# Recognition of a thioredoxin surface by a nanobody

An exposed protein surface poses a mixed chemical problem. Nonpolar groups must be covered, while any charges and backbone amides drawn out of water need new partners. The target here, a thioredoxin from Verrucomicrobiota, presented all of these around its Trp-Cys-Gly-Pro-Cys motif. Every structure and binding effect described was computed, and none was measured.

Target sequence: MNESTASVKHIAQGEFPVEVTQAAGPSAVDFYATWCGPCRVLSPMLDKLAEPLAGKIKFFKVNVDESPALAQNFQIQAIPTVLLFKDGKLVDRITGLPAEADLKARLEALAAGK

Starting nanobody: QVQLQESGGGLVQAGGSLRLSCAASEHIFSNSALGWFRQAPGKEREFVAAISRSGGSTYYADSVKGRFTISRDNAKRTQYLQMSSLKPEDTAVYYCAARLSRGSDDYYYFIFYWGQGTQVTVSS

Modelled complex:
Amino acid sequence: MNESTASVKHIAQGEFPVEVTQAAGPSAVDFYATWCGPCRVLSPMLDKLAEPLAGKIKFFKVNVDESPALAQNFQIQAIPTVLLFKDGKLVDRITGLPAEADLKARLEALAAGK
Amino acid sequence: QVQLQESGGGLVQAGGSLRLSCAASEHIFSNSALGWFRQAPGKEREFVAAISRSGGSTYYADSVKGRFTISRDNAKRTQYLQMSSLKPEDTAVYYCAARLSRGSDDYYYFIFYWGQGTQVTVSS
């Protein structure tokens, strides 16, 4: 499992405020662990969906073993979980492995400001 | 029933050392990532240290790196936080924590356990 890809940047506890909660615009954050089978299915799905949305949504991933305080602070009760932020505010939470079409629609809505 | 129990807190002079212990039930200990958090009066609870379920990886807050060491003893079902070069800023209630993971085909869910806390006071 790669920590970062061209479209999805790996971040940890110290980077999260500046990259996500203090940043303007939309962000999507994938909370995962390397041992999590369904997380390994979601990762390439996100990579694919992130490419056409580059420049419109910033994509990040957070390893919950590496950053347990982030997982606690956002009440991550299951993985994978994708949190969607707009202007630093949490606006959507996708728990578990979603259908690709559902994830695409929610990301497109985020990009459109909905 | 108490599932995590801290011990080893107390009063210590600046520059001193202290070892915190946290005993856990077998099920929690064997199946969890383990860690320590602390909370000073009037401040938010902050992460101190974590150790993976396997024991192969450890993580530390920047403020304690090089001074604190987390470890686990599988035979005693106990995790430890060895604190050295203590500063007055380390004064806080220290909480033992465990994150148990359970999985299905589509996700893994977490169960969080917290100890009652143990006071560490570092005098100048």

Residues are numbered sequentially along each chain, without an antibody numbering scheme. At the start, the nanobody's third binding loop, CDR3, made backbone hydrogen bonds to target Gln77, Ile79 and Leu97, while its framework lay against target Pro68, Ala69 and Gln72. Each mutant was built from the best design so far and compared with it. All replacements were in the nanobody.

Mutant 1. Phe110→Tyr and Phe112→Asp were made in CDR3. Phe110 had rested against target Val64, Ile76, Gln77 and Ile79, with a backbone hydrogen bond to Gln77; Phe112 had grazed Ile76. The takeaway for this pair was that predicted binding deteriorated sharply. No reliable complex emerged. A hydroxyl and a carboxylate may have been costly to bury beside these largely nonpolar residues.

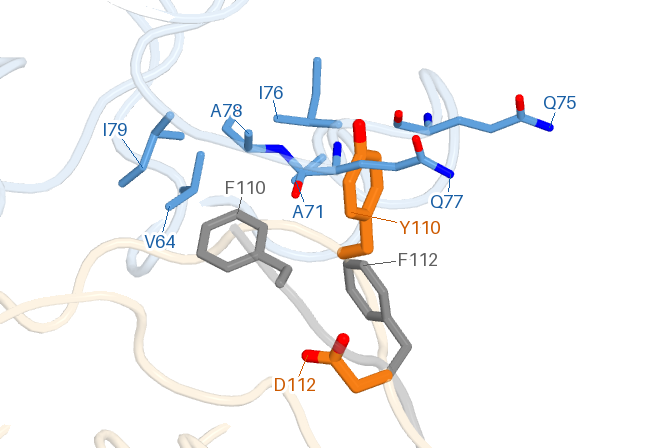
Phe110→Tyr and Phe112→Asp laid onto the earlier pose near target Val64, Ile76, Gln77 and Ile79, with old side chains gray, new ones orange and target residues blue. Here and below, any dashes link polar atoms that lie close in one sampled model; only those that persist from model to model count as bonds in the text.

Mutant 2. Tyr109→Val and Phe112→Tyr, again in CDR3, changed a ring lying on target Ala78 and the ring grazing Ile76. The model suggested that they greatly enhanced recognition, and both were carried forward. Val109 only brushed Gln77 and Ala78, but Tyr112 hydrogen-bonded to the backbone of Ile76. A ring bearing a hydroxyl plausibly suited that exposed backbone, although the smaller valine may also have contributed.

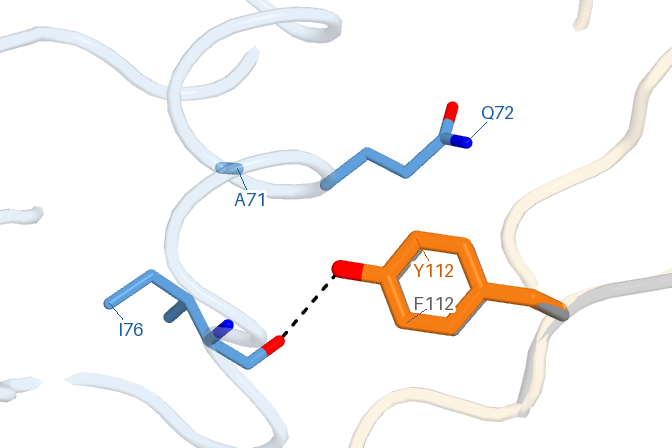
Phe112→Tyr beside target Ala71, Gln72 and Ile76.

Mutant 3. Arg99→Lys and Tyr108→Arg were next, both in CDR3. Arg99 had formed a salt bridge with target Asp65, touched Val64 and hydrogen-bonded to its backbone. Tyr108 had covered target Trp35, Cys36 and Pro38 and paired backbones with Ile79. Once these replacements were made, the predicted interaction was severely undermined, and the placement became uncertain. Lysine kept the charge but lacked arginine's broad hydrogen-bonding group, while Arg108 probably suited the nonpolar motif poorly.

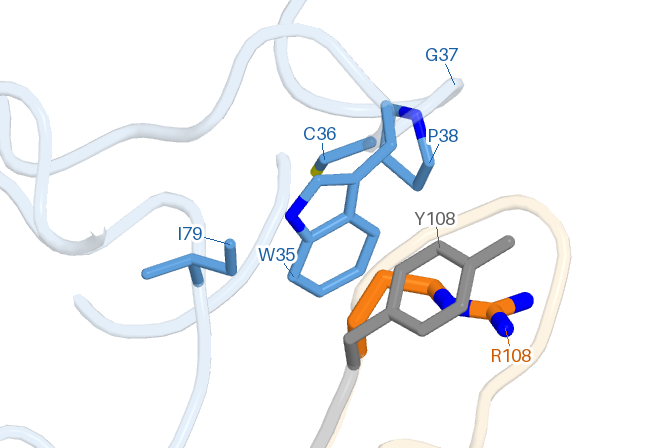
Tyr108→Arg near target Trp35, Cys36, Pro38 and Ile79.

Mutant 4. Arg99→Lys was combined with Tyr112→Leu, altering the partners of target Asp65 and the Ile76 backbone. The thing to know about this combination was that it greatly weakened the predicted interaction. The model found no dependable arrangement. Leucine could not supply tyrosine's side-chain hydrogen bond, so this mutant could not show whether lysine alone was tolerable.

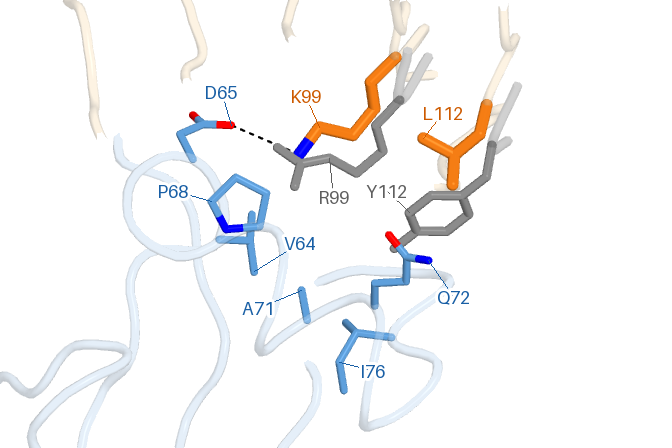
Arg99→Lys and Tyr112→Leu near target Val64, Asp65, Gln72 and Ile76.

Mutant 5. Tyr59→Phe, in CDR2, accompanied Arg99→Gly. The tyrosine had leaned on target Asp65 and Glu66, and the arginine had engaged Val64 and Asp65. The takeaway was a steep fall in predicted binding. The complex was left undefined, perhaps because the acidic patch had been deprived of both a positive charge and a nearby hydroxyl.

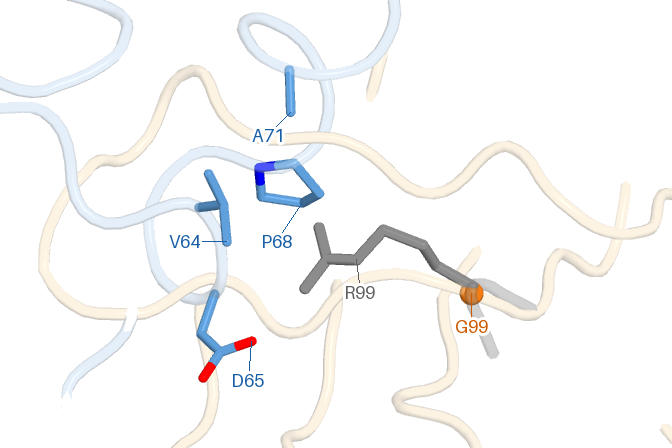
Arg99→Gly laid onto the earlier pose near target Val64, Asp65 and Pro68.

Mutant 6. Asp106→Gly and Phe110→Leu changed CDR3 residues whose backbones bonded to target Leu97 and Gln77, respectively; Phe110 also filled the space by Val64, Ile76 and Ile79. The model suggested enhanced recognition, and both were retained. The backbone bonds survived, and Leu110 lay against Gln77 and Ile79. Packing was lost between Leu110 and target Val64 and Ile76, between Arg99 and Val64, and between nanobody Phe37 and target Gln72. The contacts thus did not explain the gain, though glycine may have eased the loop's turn.

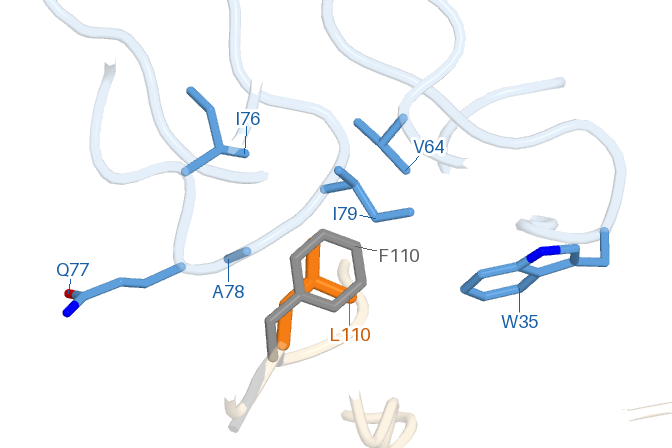
Phe110→Leu near target Val64, Ile76, Gln77 and Ile79.

Mutant 7. Tyr59→Trp and Arg99→Tyr replaced the ring on target Asp65 and Glu66 and the salt-bridge partner of Asp65. Once they were made, the modelled interaction was badly undermined. No trustworthy structure resulted. Tyrosine could not balance the aspartate's charge, and the larger tryptophan may have crowded the same patch.

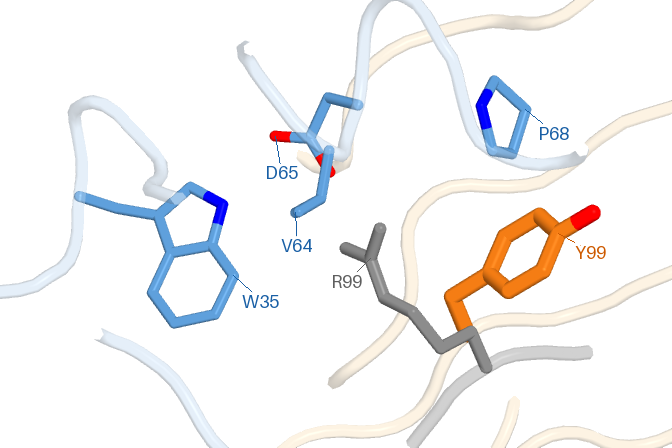
Arg99→Tyr near target Trp35, Val64 and Asp65.

Mutant 8. Arg99→Tyr was paired with Leu110→Thr. Arg99 had bonded to target Val64 and Asp65, while Leu110 had sat against Gln77 and Ile79. The thing to know was that the pair weakened the predicted interaction drastically. The nanobody could not be placed with confidence. Besides the missing charge, the short, polar threonine was probably a poor cover for Ile79.

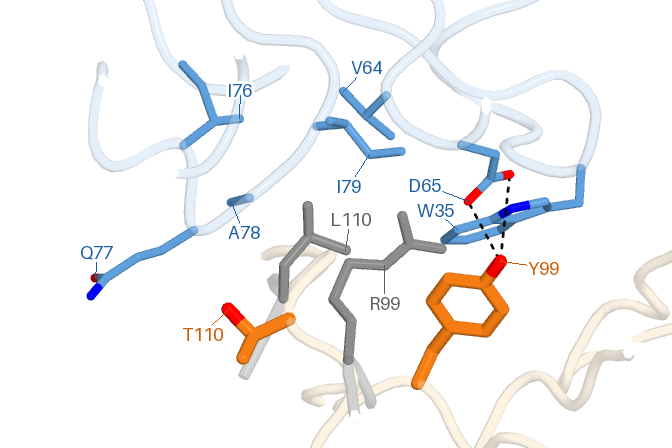
Leu110→Thr and Arg99→Tyr near target Val64, Asp65, Gln77 and Ile79.

Mutant 9. Ala50→Pro in CDR2 and Leu100→Arg in CDR3 changed residues with no persistent target contact. The takeaway here was that predicted binding improved, and both were kept. Pro50 now met target Asp65 and Glu66, whereas Arg100 still had no stable partner. Nanobody Ile51 gained a backbone hydrogen bond to Asp65, and framework Glu44 and Phe47 reached target Gly14 and Glu66. Meanwhile, nanobody Phe37, Phe47 and Tyr59 left target Ala69, Pro68 and Asp65, respectively. Proline may have shaped CDR2 for this shifted fit, but its effect was not isolated.

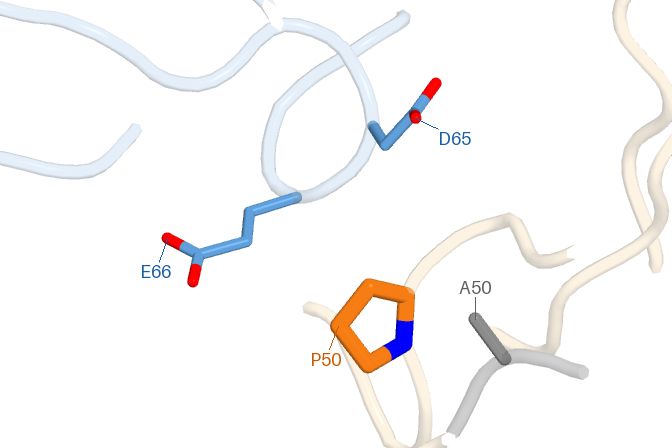
Ala50→Pro beside target Asp65 and Glu66, with the old binder laid onto the new pose.

Mutant 10. Tyr108→Trp and Tyr112→Met altered the ring over target Trp35, Cys36 and Pro38 and the ring that now lay on Pro68 and Gln72. The model suggested that they strongly hindered recognition. It gave no secure binding geometry. Tryptophan may have been too broad for the motif, or flexible methionine a poor substitute for a flat ring.

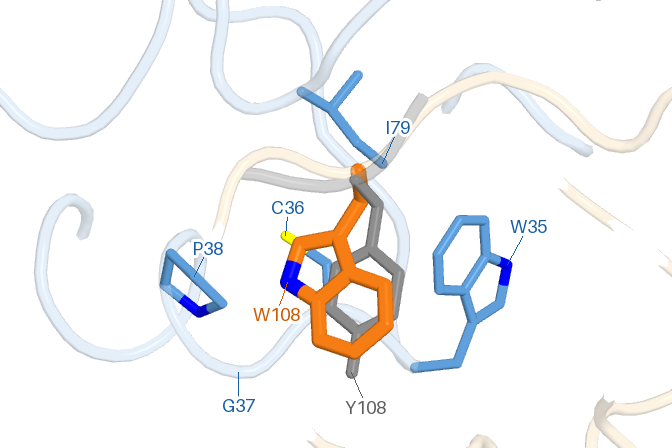
Tyr108→Trp near target Trp35, Cys36, Pro38 and Ile79.

Mutant 11. Ile51→Val in CDR2 came with Tyr107→Arg in CDR3. Ile51 had contacted target Asp65 and Pro68, pairing backbones with Asp65, and Tyr107 had rested on Ala78. Once both were replaced, the predicted interaction was heavily undermined. Val51 kept its Asp65 contacts but lost Pro68, Arg107 still touched Ala78, and nanobody Tyr112 gained a hydrogen bond to the target's Val64 backbone. Reduced nonpolar packing may have mattered, but these modest changes hardly explained so large a loss.

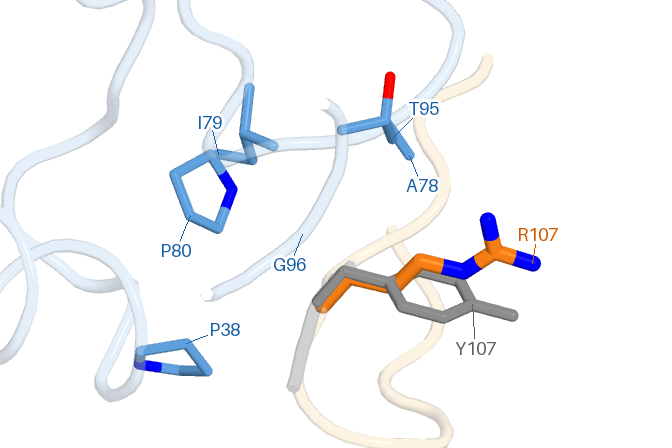
Tyr107→Arg near target Pro38, Ala78, Ile79 and Pro80.

Mutant 12. Ile51→Leu and Tyr107→Trp changed the same residues, which had met target Asp65 and Pro68, and Ala78, respectively. The thing to know was that these chemically conservative replacements greatly weakened the computed interaction. Leu51 retained Pro68 but lost Asp65, including the backbone bond. Trp107 merely skimmed Pro38, Ala78, Ile79 and Pro80. Shape apparently mattered more than nonpolar bulk.

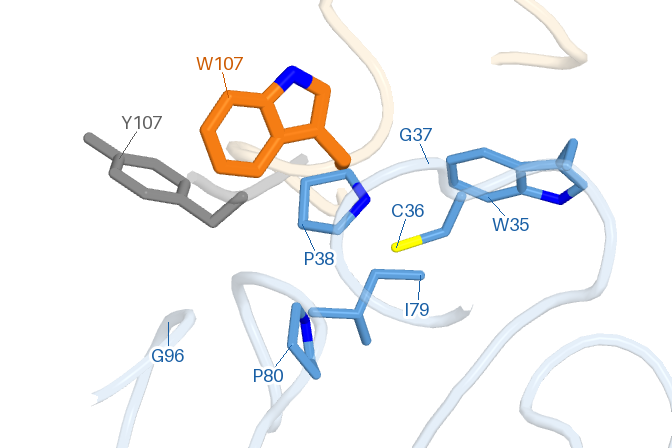
Tyr107→Trp near target Pro38, Ile79 and Pro80.

Mutant 13. Ile51→Tyr and Tyr59→Ser were made in CDR2, where Ile51 had engaged target Asp65 and Pro68, and Tyr59 now touched and hydrogen-bonded to Glu66. The takeaway was much poorer predicted binding. Tyr51 held only Pro68, and Ser59 touched Glu66 without the hydrogen bond. Nanobody Phe47 and Pro50 also lost Glu66, and Glu44 lost target Gly14. This face seemed to have loosened as a whole.

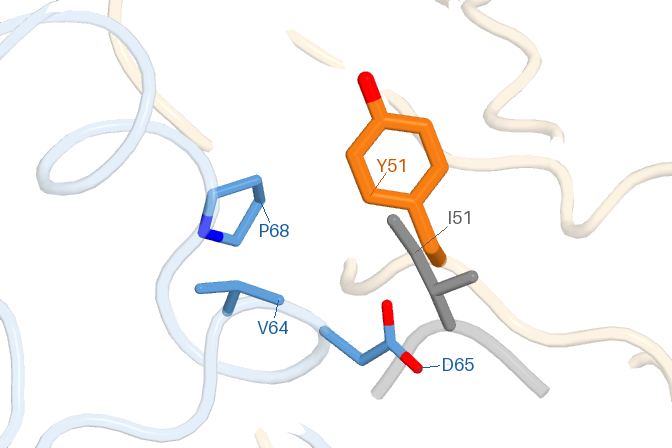
Ile51→Tyr near target Val64, Asp65 and Pro68.

Mutant 14. Gly106→Tyr and Tyr107→Ile changed adjacent residues, one bonded to the backbone of target Leu97 and the other lying on Ala78. The model suggested that recognition was severely hindered, and it settled on no clear complex. A bulky residue followed by a β-branched one may have distorted this part of CDR3.

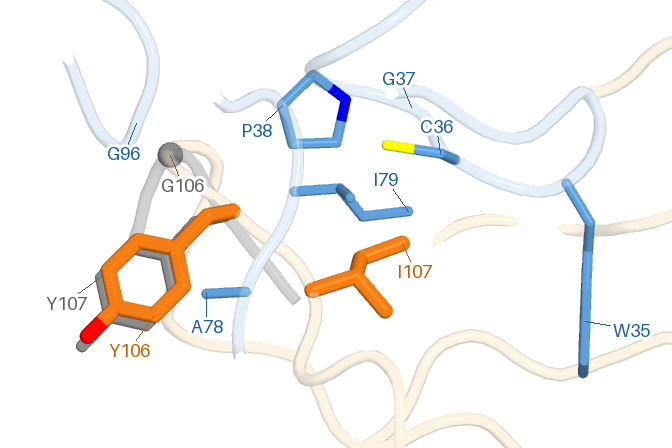
Tyr107→Ile and Gly106→Tyr near target Pro38, Ala78, Ile79 and Gly96.

Mutant 15. Tyr107→Ser and Leu110→Thr replaced the ring on target Ala78 and the leucine that now lay against Trp35 and Ile79 while pairing backbones with Gln77. Once they were introduced, the expected interaction was deeply undermined. Its geometry was unresolved. Small polar side chains probably left too much nonpolar surface uncovered.

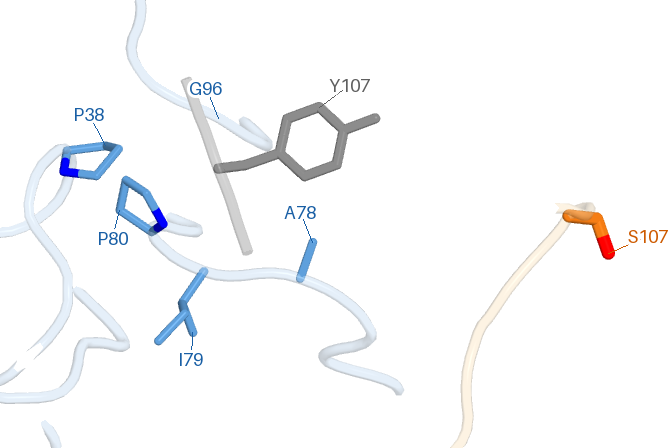
Tyr107→Ser laid onto the earlier pose near target Pro38, Ala78 and Ile79.

Mutant 16. Ile51→Val joined Tyr108→Ile. The original residues had paired backbones with target Asp65 and Ile79, respectively, and covered Pro68 and the Trp35 motif. The thing to know was that the predicted interaction became far weaker, with no convincing placement. Val51 had still allowed a defined complex in mutant 11, which cast suspicion on the loss of the Tyr108 ring.

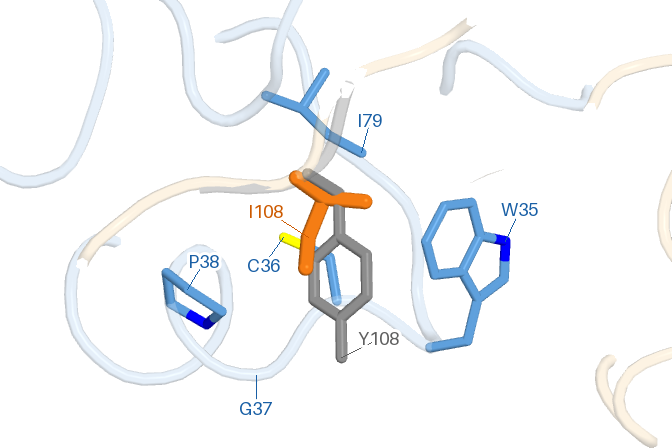
Tyr108→Ile near target Trp35, Cys36, Pro38 and Ile79.

Mutant 17. Arg99→Tyr and Tyr108→Val changed residues that both now touched target Trp35. Arg99 also held the Asp65 salt bridge, and Tyr108 the contacts with Cys36, Pro38 and Ile79. The takeaway was that predicted binding deteriorated greatly. No firm structure was obtained, presumably because charge pairing and aromatic cover were removed together.

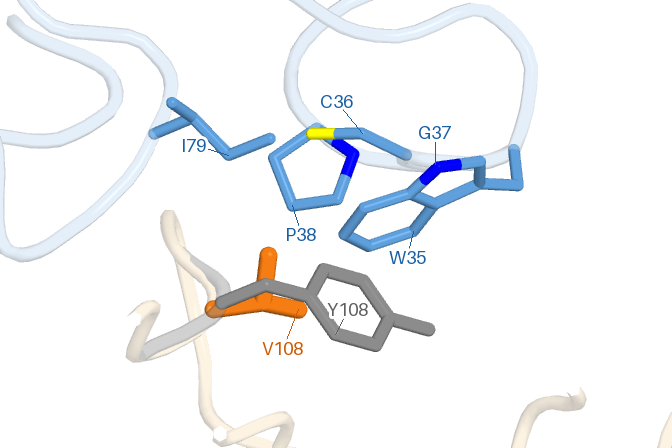
Tyr108→Val near target Trp35, Cys36, Pro38 and Ile79.

Mutant 18. Arg99→Pro and Tyr107→Phe altered the partner of target Trp35 and Asp65 and the ring on Ala78. The model suggested that they markedly hindered recognition. The binding mode was again indeterminate. Proline removed the charge and constrained the loop's backbone, which seemed a likelier cause than the missing hydroxyl at 107.

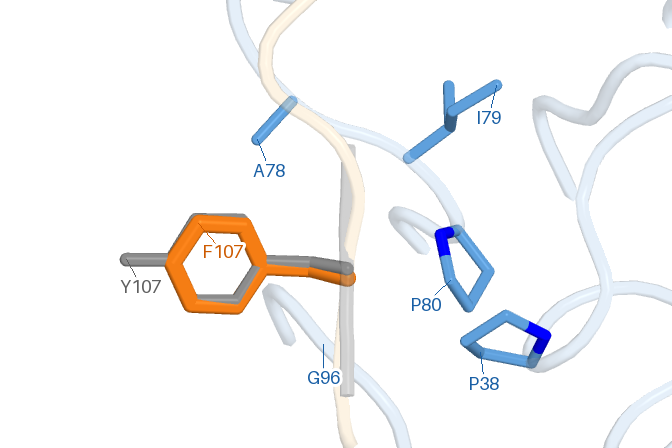
Tyr107→Phe near target Pro38, Ala78, Ile79 and Pro80.

The best design overall was mutant 9, which carried Ala50→Pro, Leu100→Arg, Asp106→Gly, Tyr109→Val, Phe110→Leu and Phe112→Tyr. It was predicted to bind far better than the starting nanobody, and its interface was modelled with confidence.

Final sequence: QVQLQESGGGLVQAGGSLRLSCAASEHIFSNSALGWFRQAPGKEREFVAPISRSGGSTYYADSVKGRFTISRDNAKRTQYLQMSSLKPEDTAVYYCAARRSRGSDGYYVLIYYWGQGTQVTVSS

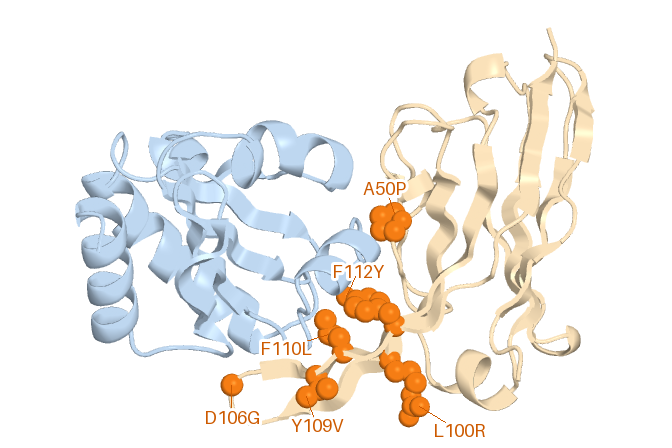
The whole final complex, with the target pale blue, the nanobody pale orange and side chains that differ from the start as orange spheres.

The predictions favored a binder whose backbone, at positions 51, 106, 108 and 110, paired with target Asp65, Leu97, Ile79 and Gln77. Around the target's Trp35 they favored close nonpolar cover: Tyr108 over the motif, Leu110 against Trp35 and Ile79, and Tyr107 on Ala78, preceded by a small Gly106. At the acidic patch they favored Arg99 opposite Asp65 and Tyr59 bonded to Glu66, with Pro50 and Ile51 fitted alongside. Binder Tyr112 and Trp114 supplied rings against target Pro68, with contacts extending to Gln72.

Since replacements always came in pairs, preferences at single positions remained inferences. Even so, every mutant that replaced Arg99, Tyr108, Tyr107, Ile51 or Tyr59 was predicted to bind far worse. The predictions argued against disturbing those residues, even conservatively, against polar side chains at 110, and against giving up the ring at 112.